# Binding the loop-rich face of a thioredoxin family protein

This site on a thioredoxin family protein from Actinomycetota posed a mixed chemical problem. It consisted largely of loops, where hydrophobic side chains lay among exposed backbone groups and scattered charges. A binder had to cover the nonpolar patches without leaving buried polar atoms unpaired.

Target sequence: MRIDLLHVADCPNLVVSRDRVVMALGRAGAAATVHEREVTTPEEAERSGMSGSPTILIDGLDPFRGAGPSLTCRLYRSGDTVEGAPPLDALIEAFTR

Starting antibody Fv: VH: EVQLQESGPGLVKPSETLSLTCTVSGDSSKFNPWNWIRQPPGRALEWMGYIFLKSYTVYSLSLRSRITISRDTSKNQYSLRLSSVTAADTAMYYCALLVYGDRLFYYWGQGTTVTVSS VL: DIVLTQSPSSLSASVGDRVTITCRASESISDAFNDYLHWFQQKPGKAPKLLIYLADLLQSGVPSRFSGSGSGTDFTLTISSLQPEDFATYYCQQEFSGVFTFGQGTKLEIK

Backbone model:
Amino acid sequence: MRIDLLHVADCPNLVVSRDRVVMALGRAGAAATVHEREVTTPEEAERSGMSGSPTILIDGLDPFRGAGPSLTCRLYRSGDTVEGAPPLDALIEAFTR
Amino acid sequence: EVQLQESGPGLVKPSETLSLTCTVSGDSSKFNPWNWIRQPPGRALEWMGYIFLKSYTVYSLSLRSRITISRDTSKNQYSLRLSSVTAADTAMYYCALLVYGDRLFYYWGQGTTVTVSS
Amino acid sequence: DIVLTQSPSSLSASVGDRVTITCRASESISDAFNDYLHWFQQKPGKAPKLLIYLADLLQSGVPSRFSGSGSGTDFTLTISSLQPEDFATYYCQQEFSGVFTFGQGTKLEIK
């Protein structure tokens, strides 16, 4: 399984997102290669499928069907809270399918 | 608290370049996109574009060929240049800060009116 | 492009009334996590003020008589008991796919 972690330069949510990807892979018992890719232009966001920073791709597909190309923060809502990194439980679920 | 103030000429001649500056105080984050949004008289708001980090720019499709947004972080300023203006560019111009962590336009300047006329 | 159509374009109401304003998107503006629809209030000569974000989350400092609902293409702003300061123009705004568009506005006037 290939995981791409797409982000903008100096994304404030990159460290949290990376840590959650590693944790979720361990919890799911999944083996994967993780590749971080910096995206710098709207055209690159469109070509890569980055729908805000950070975006996770599993074998080239966005498991969360992002809102379309964007260089801004990607929002991950859970109930009444909104954060800029994928929720751990959502990642575990995505990696176990 | 974050405050934004637009400045620049209120009158611009057709075919010339509209040039505005926004001065920002109280914003300590380099991750917040700095936006220009305009509103023609009696009409809807129109997002024009933003600058993000040092030089990442995103422009609306309709303005992409005529617009430049730039940032001078040493002065806490960013600017708008819109070339080849026509009467259709007459509007109230706002600078606005998109808060990166939640992508909301929470902070707006008071606006400055620009009239394009001979 | 995603077009937001607000309804009604204007309405008259009295202090204490319950008011409902709708916003319809030309295509879905929701993904797995979010409904990318926000509501703003604008008074004459003033910049817009954020009221509701992500369809139904109340911005800090906004009175609880304001509420939002909806998902996909159909969204509603509700003011449960109108106050004198609520007479303004209301805009919905979407941010799906990194392009920001606004509805045409709903002018709320005192009856």

HC and LC mark the binder's heavy and light chains, each numbered sequentially, and residues without a chain label belong to the target. All structures and effects on binding came from computational prediction, and none was measured.

## 1. LC F33I/L57D

LC Phe33, in CDR-L1, lay against Phe64, Tyr76, Pro87 and Ala90, while LC Leu57, in CDR-L2, rested on Arg77 and Asp80. Predicted recognition of the target was far poorer in this variant, and no reliable complex emerged. Isoleucine may have underfilled the hydrophobic patch, or the new aspartate may have repelled Asp80.

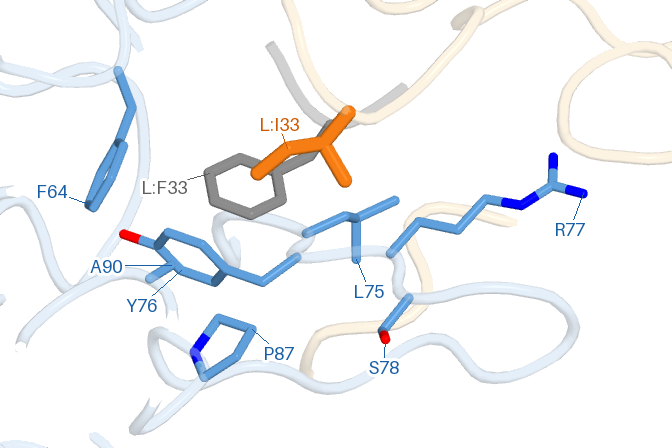
LC F33I is overlaid on the earlier pose near Phe64, Tyr76, Pro87 and Ala90, with the old side chain gray, the new one orange and target residues blue. These views use one predicted model apiece and draw its polar contacts as dashes; the text follows the consensus of the predictions, so the two can differ.

## 2. HC F52G/R103F

HC Phe52, in CDR-H2, touched Val8 and Leu71. HC Arg103, in CDR-H3, lay along Thr72, Cys73 and Leu75 and hydrogen-bonded to the Cys73 backbone. The variant was predicted to bind far more weakly than the starting design and could not be placed with confidence. Removing both an aromatic contact and a side-chain hydrogen-bond donor offered two plausible causes.

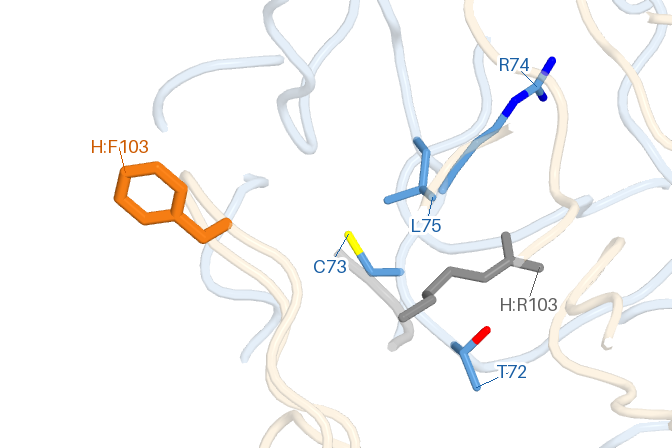
HC R103F is overlaid on the earlier pose beside Thr72, Cys73, Arg74 and Leu75.

## 3. LC L54I/D56I

Both CDR-L2 residues engaged Arg77, LC Leu54 through a backbone hydrogen bond and LC Asp56 through a salt bridge. The mutations lowered predicted affinity. LC Ile54 kept the backbone bond and leaned on Arg77, but LC Ile56 only grazed it. CDR-L1 gained bonds to Arg77, including a salt bridge from LC Asp35, which apparently did not replace the original charge pair.

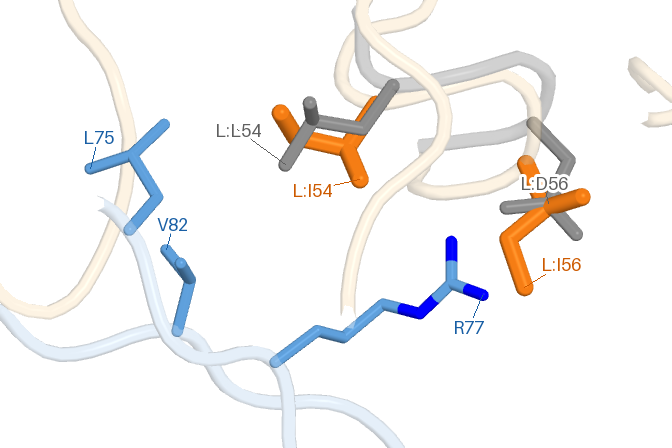
LC L54I/D56I is shown with Leu75, Arg77 and Val82.

## 4. LC D31N/L54A

LC Asp31 skimmed the loop from Phe64 to Ala67, and LC Leu54 made its backbone bond to Arg77. The variant lost a great deal of predicted affinity and had no dependable pose. The old contacts did not explain this, since alanine can make the same backbone bond.

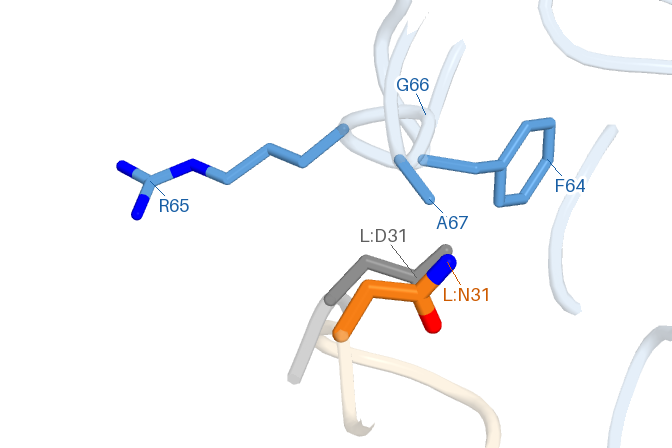
LC D31N is shown beside Phe64, Arg65, Gly66 and Ala67.

## 5. HC Y56K, LC L57I

HC Tyr56, in CDR-H2, touched Thr40, and LC Leu57 sat against Arg77 and Asp80. Swapping in lysine and isoleucine left a far weaker predicted binder with no trustworthy pose. Losing the ring or branching the LC side chain closer to the backbone could have spoiled the fit.

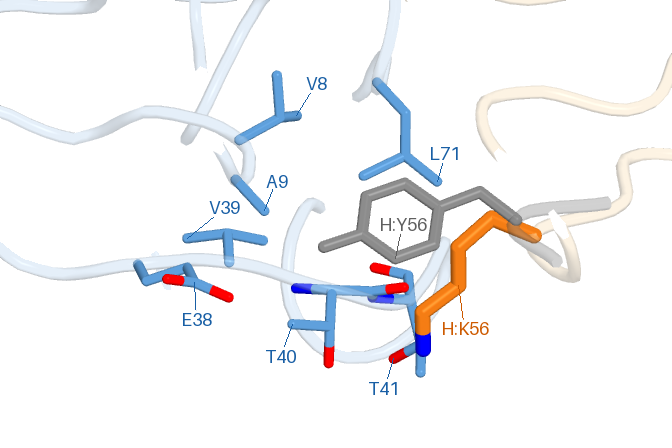
HC Y56K is overlaid on the earlier pose near Val8, Thr40 and Leu71.

## 6. LC E95R/G98V

In CDR-L3, LC Glu95 brushed Leu75, and LC Gly98 brushed Pro69 and Ser70. The variant was a far worse predicted binder than the start, with its placement unresolved. Such light contacts explained little, though reversing a charge or restricting a flexible glycine may have reshaped the loop.

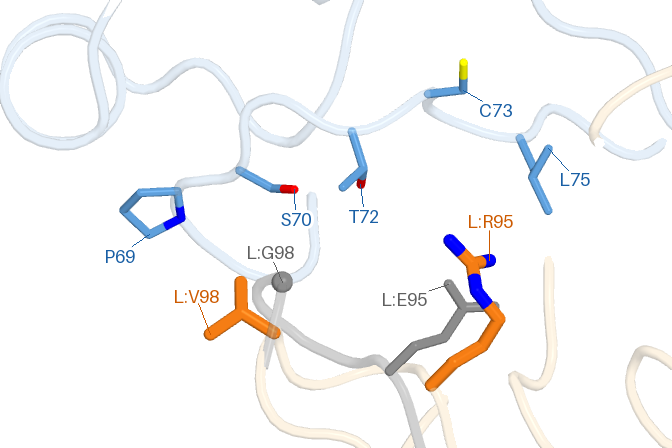
LC E95R/G98V is shown with Pro69, Ser70, Thr72, Cys73 and Leu75.

## 7. HC Y100R, LC A32S

HC Tyr100, in CDR-H3, rested on Pro12 and Cys73, and LC Ala32 touched Phe64. Predicted recognition was better, and this became the best design so far. HC Arg100 lay against Leu75, while LC Ser32 kept the Phe64 contact and added hydrogen bonds to its backbone. A small hydroxyl plausibly suited that exposed main chain, although either mutation could have supplied the gain.

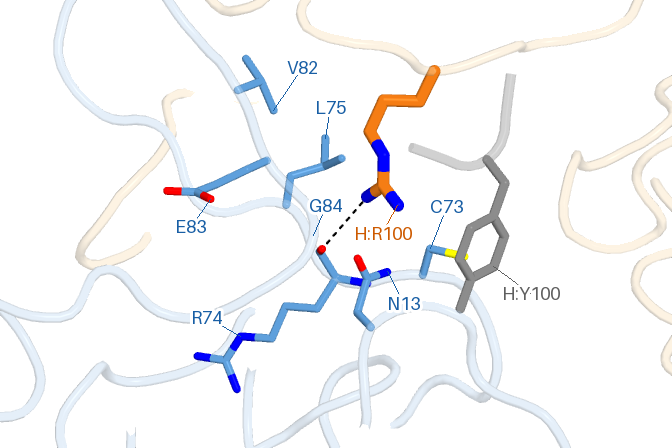
HC Y100R is shown near Cys73, Arg74 and Leu75, with the old binder overlaid on the new pose.

## 8. HC L104I/F105K

In CDR-H3, HC Leu104 contacted Leu75, whereas HC Phe105 had no lasting target contact. The variant was predicted to bind about as strongly as the best design so far and was not kept. HC Ile104 only grazed Leu75 and HC Lys105 made no steady contact, suggesting that both positions were peripheral.

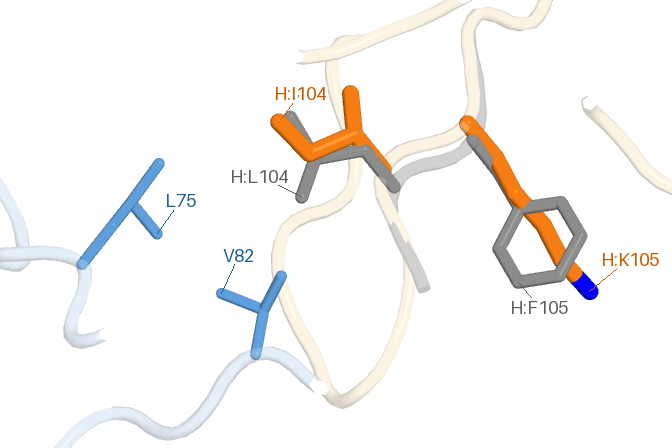
HC L104I/F105K is shown with Leu75 and Val82.

## 9. HC R100P, LC S32A

HC Arg100 lay against Leu75, and LC Ser32 bonded to the Phe64 backbone. These mutations reduced predicted affinity. HC Pro100 touched Cys73 instead, and LC Ala32 met Phe64 without hydrogen bonds. HC Phe52 also lost Cys73, and LC Ser97 lost a backbone bond to Ala67. Weaker polar anchoring was a likely cause, though proline may also have constrained CDR-H3.

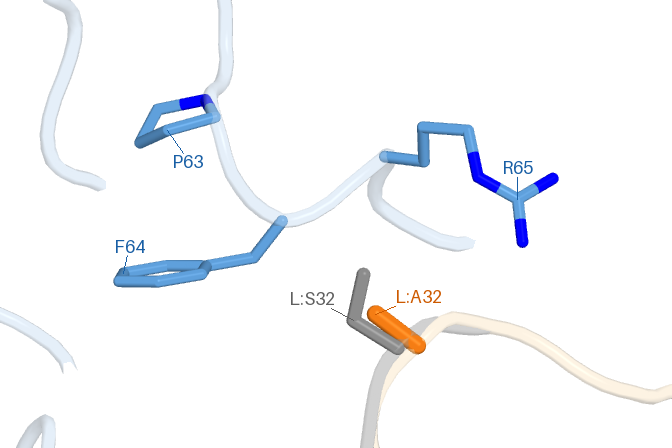
LC S32A is shown beside Pro63, Phe64 and Arg65.

## 10. LC S32A/D56E

LC Ser32 bonded to the Phe64 backbone, and LC Asp56 paired with Arg77. The variant lost predicted affinity. LC Glu56 preserved the salt bridge and added packing on Arg77, while LC Ala32 again lacked the hydrogen bonds. This pointed to the serine, without excluding a cost from the longer acid.

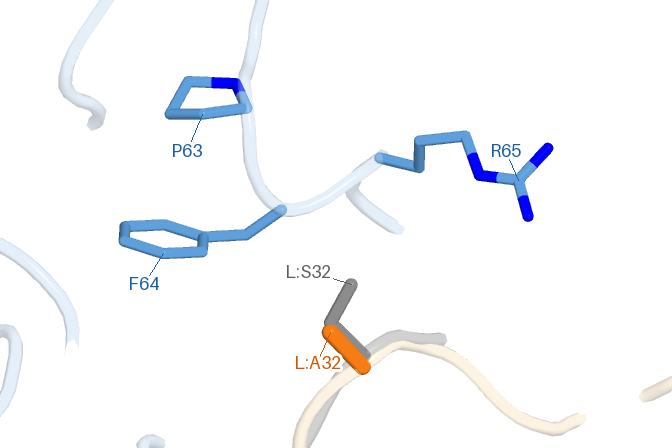
LC S32A is shown against Pro63, Phe64 and Arg65.

## 11. HC R100S, LC S32L

The residues replaced were again HC Arg100, on Leu75, and LC Ser32, on Phe64. Swapping in serine and leucine gave a far weaker predicted binder. HC Ser100 scarcely reached Cys73, and LC Leu32 touched Phe64 without bonding to it. LC Leu54 gained Leu75, but the salt bridge from HC Lys30 to Asp10 disappeared, as did the contacts of LC Phe33 with Ala90 and LC Ser97 with the Ala67 backbone. Such scattered losses suggested that the whole Fv had shifted.

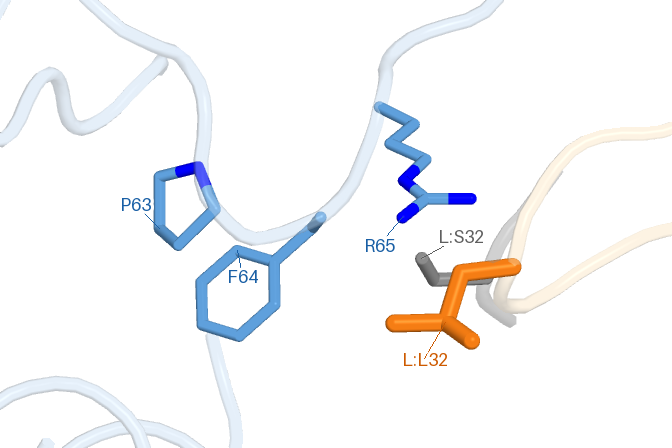
LC S32L is shown beside Pro63, Phe64 and Arg65.

## 12. HC R103K, LC Y36L

By this point HC Arg103 had no steady target contact, and LC Tyr36, in CDR-L1, rested on Ala67. The variant was a better predicted binder and became the best design so far. HC Lys103 likewise made no steady contact, and LC Leu36 only brushed Ala67 and Leu75. The contacts did not account for the gain, though smaller side chains may have eased crowding.

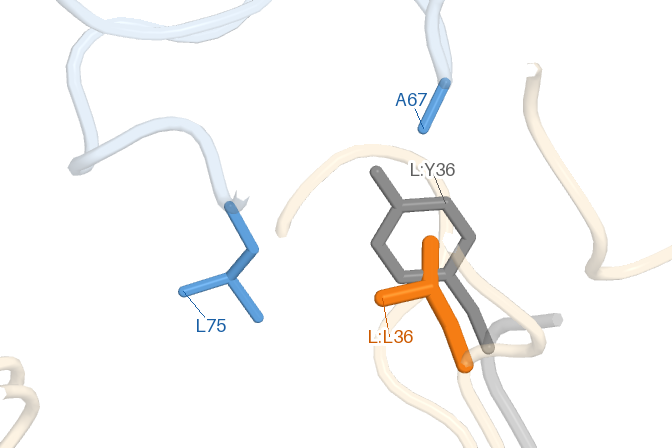
LC Y36L is shown with Ala67 and Leu75.

## 13. HC L53G/D102K

HC Leu53, in CDR-H2, touched Val8, and HC Asp102, in CDR-H3, shared a backbone hydrogen bond with Val82. Predicted recognition was essentially intact, and the variant was not kept. HC Gly53 lost Val8, while HC Tyr56 gained Thr72. HC Lys102 retained the Val82 bond, probably because it involved only main-chain atoms.

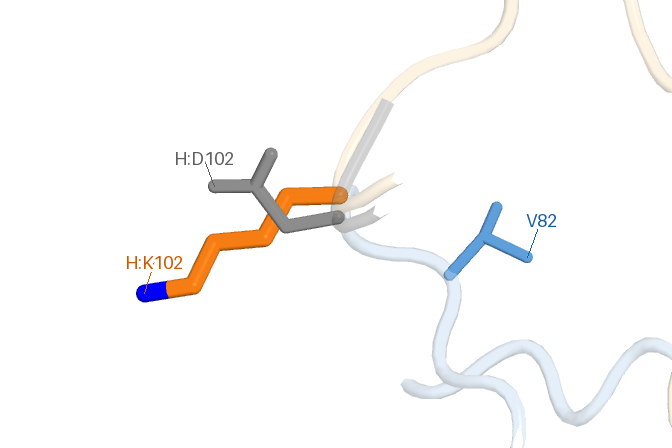
HC D102K is shown beside Val82.

## 14. HC D102K, LC F96Y

HC Asp102 bonded to the Val82 backbone, and LC Phe96, in CDR-L3, lay on Ala67. The variant was predicted to bind about as well as the best design so far, which stayed in place. Both contacts survived, so the added hydroxyl and reversed charge seemed to be tolerated.

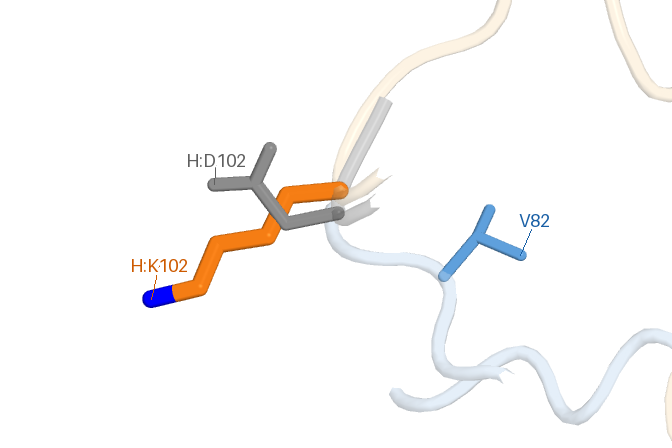
HC D102K is shown with Val82.

## 15. HC P33L/L104I

HC Pro33, in CDR-H1, had no steady contact, and HC Leu104 now only skimmed Leu75. The mutations raised predicted affinity and were carried forward. HC Leu33 reached Thr72, as did HC Tyr56, while HC Ile104 remained marginal. The gain came despite lost contacts between HC Phe52 and Cys73, HC Asp102 and Val82, and LC Ser97 and Ala67. Covering the Thr72 methyl group was the likelier benefit, since HC L104I had appeared in the neutral variant 8, but neither mutation was tested alone.

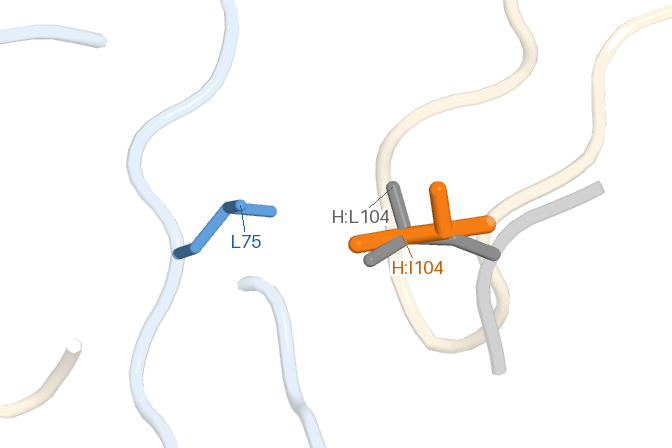
HC L104I is shown beside Leu75.

## 16. LC E95F/S97E

LC Glu95 lightly touched Leu75, and LC Ser97 lightly touched Ala67. The variant lost much of its predicted affinity. LC Phe95 grazed Thr72, LC Glu97 met Gly68 and made a backbone bond with Ala67, and LC Asp31 gained Ala67. Across the interface, however, HC Lys30 and HC Phe31 lost Asp10, and HC Tyr56 lost Pro42. A bulkier CDR-L3 may have tilted the heavy chain away.

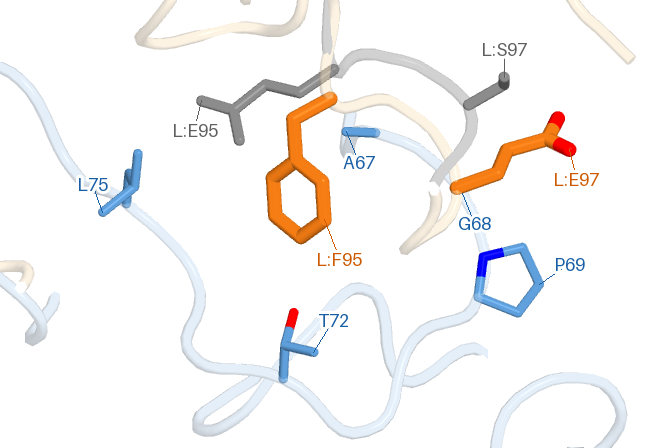
LC E95F/S97E is shown with Ala67, Gly68, Pro69, Thr72 and Leu75.

## 17. HC L33F, LC Y53Q

HC Leu33 sat on Thr72, and the framework residue LC Tyr53 brushed Val82. Swapping in phenylalanine and glutamine left a weaker predicted binder. HC Phe33 still touched Thr72 and HC Phe52 regained Cys73, but LC Gln53 made no steady contact. HC Lys30 lost its salt bridge, and HC Phe31 left Asp10 and Cys11. The larger ring may have displaced CDR-H1, though the LC mutation could also have contributed.

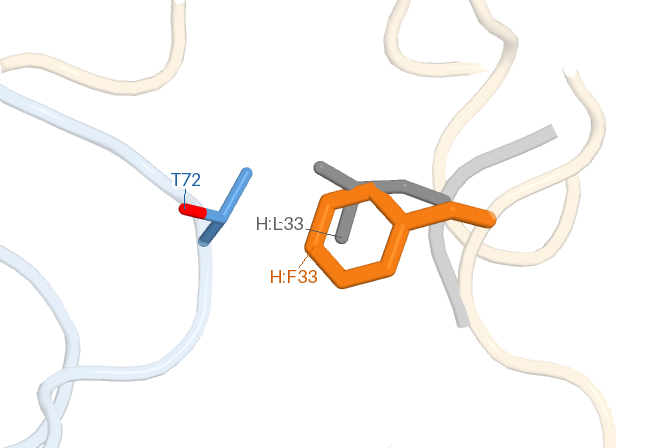
HC L33F is shown beside Thr72.

## 18. HC R100K/D102K

HC Arg100 now hydrogen-bonded to the Cys73 backbone as well as touching Leu75, while HC Asp102 skimmed Val82 and Glu83. The variant was a worse predicted binder than the best design so far. HC Lys100 kept Leu75 but lost the bond, and HC Lys102 only grazed Val82. Because HC D102K had appeared in neutral variants, losing the guanidinium group was the likelier cause.

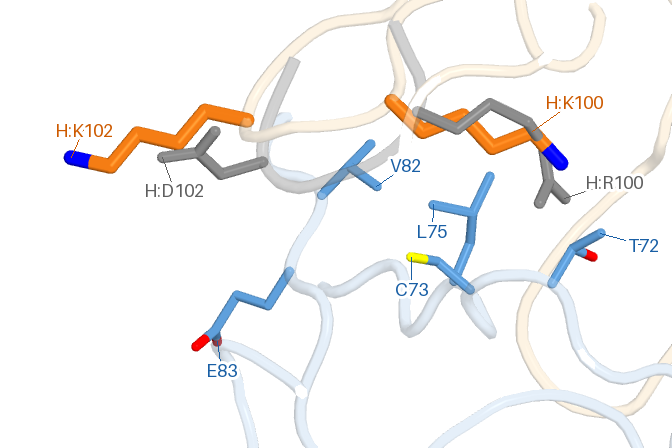
HC R100K/D102K is shown with Thr72, Cys73, Leu75, Val82 and Glu83.

## The resulting design

Variant 15 was the best overall, carrying HC P33L/Y100R/R103K/L104I and LC A32S/Y36L. It was predicted to bind far better than the start, with a confidently modelled interface.

Final sequence: VH: EVQLQESGPGLVKPSETLSLTCTVSGDSSKFNLWNWIRQPPGRALEWMGYIFLKSYTVYSLSLRSRITISRDTSKNQYSLRLSSVTAADTAMYYCALLVRGDKIFYYWGQGTTVTVSS VL: DIVLTQSPSSLSASVGDRVTITCRASESISDSFNDLLHWFQQKPGKAPKLLIYLADLLQSGVPSRFSGSGSGTDFTLTISSLQPEDFATYYCQQEFSGVFTFGQGTKLEIK

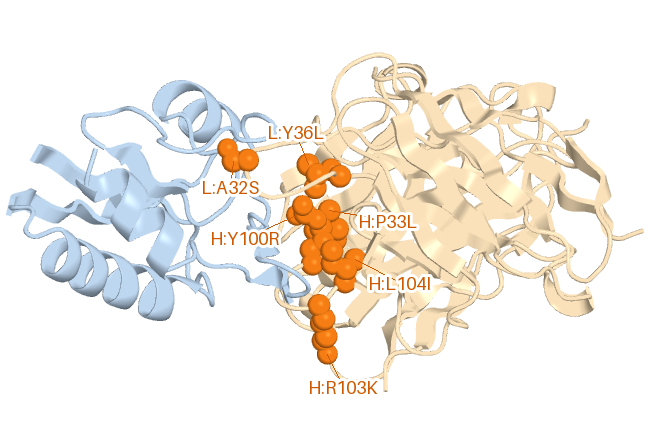
The final complex is shown with the target pale blue, the binder pale orange and side chains that differ from the start as orange spheres.

## What the predictions favored

The predictions favored hydrophobic cover in two places, although paired mutations left individual contributions uncertain. LC Phe33 covered Phe64, Tyr76, Pro87 and Ala90. HC Leu33, Tyr50, Phe52 and Tyr56 surrounded Thr72, with the last two also reaching Leu71.

Exposed backbone was best met by polar side chains. Small LC Ser32 bonded to the loop at Phe64 and Arg65, using the Arg65 backbone in the final model. HC Arg100 bonded to Cys73, and LC Asn34 to Leu75 and Arg77.

Charge pairs held the flanks. HC Lys30 paired with Asp10, beside HC Phe31 on Asp10, Cys11, Pro12 and Cys73. LC Asp56 paired with Arg77, supported by the LC Leu54 backbone and LC Leu57.

Predicted affinity fell in variants that replaced LC Ser32, HC Arg100 or LC Leu57, removed the ring at LC 33, HC 52 or HC 56, enlarged HC Leu33, or put bulky residues at LC 95 and its neighbors. Every variant modelled as losing the Asp10 salt bridge also fared worse. HC 53, 102, 104 and 105 appeared more forgiving, as did tyrosine at LC 96.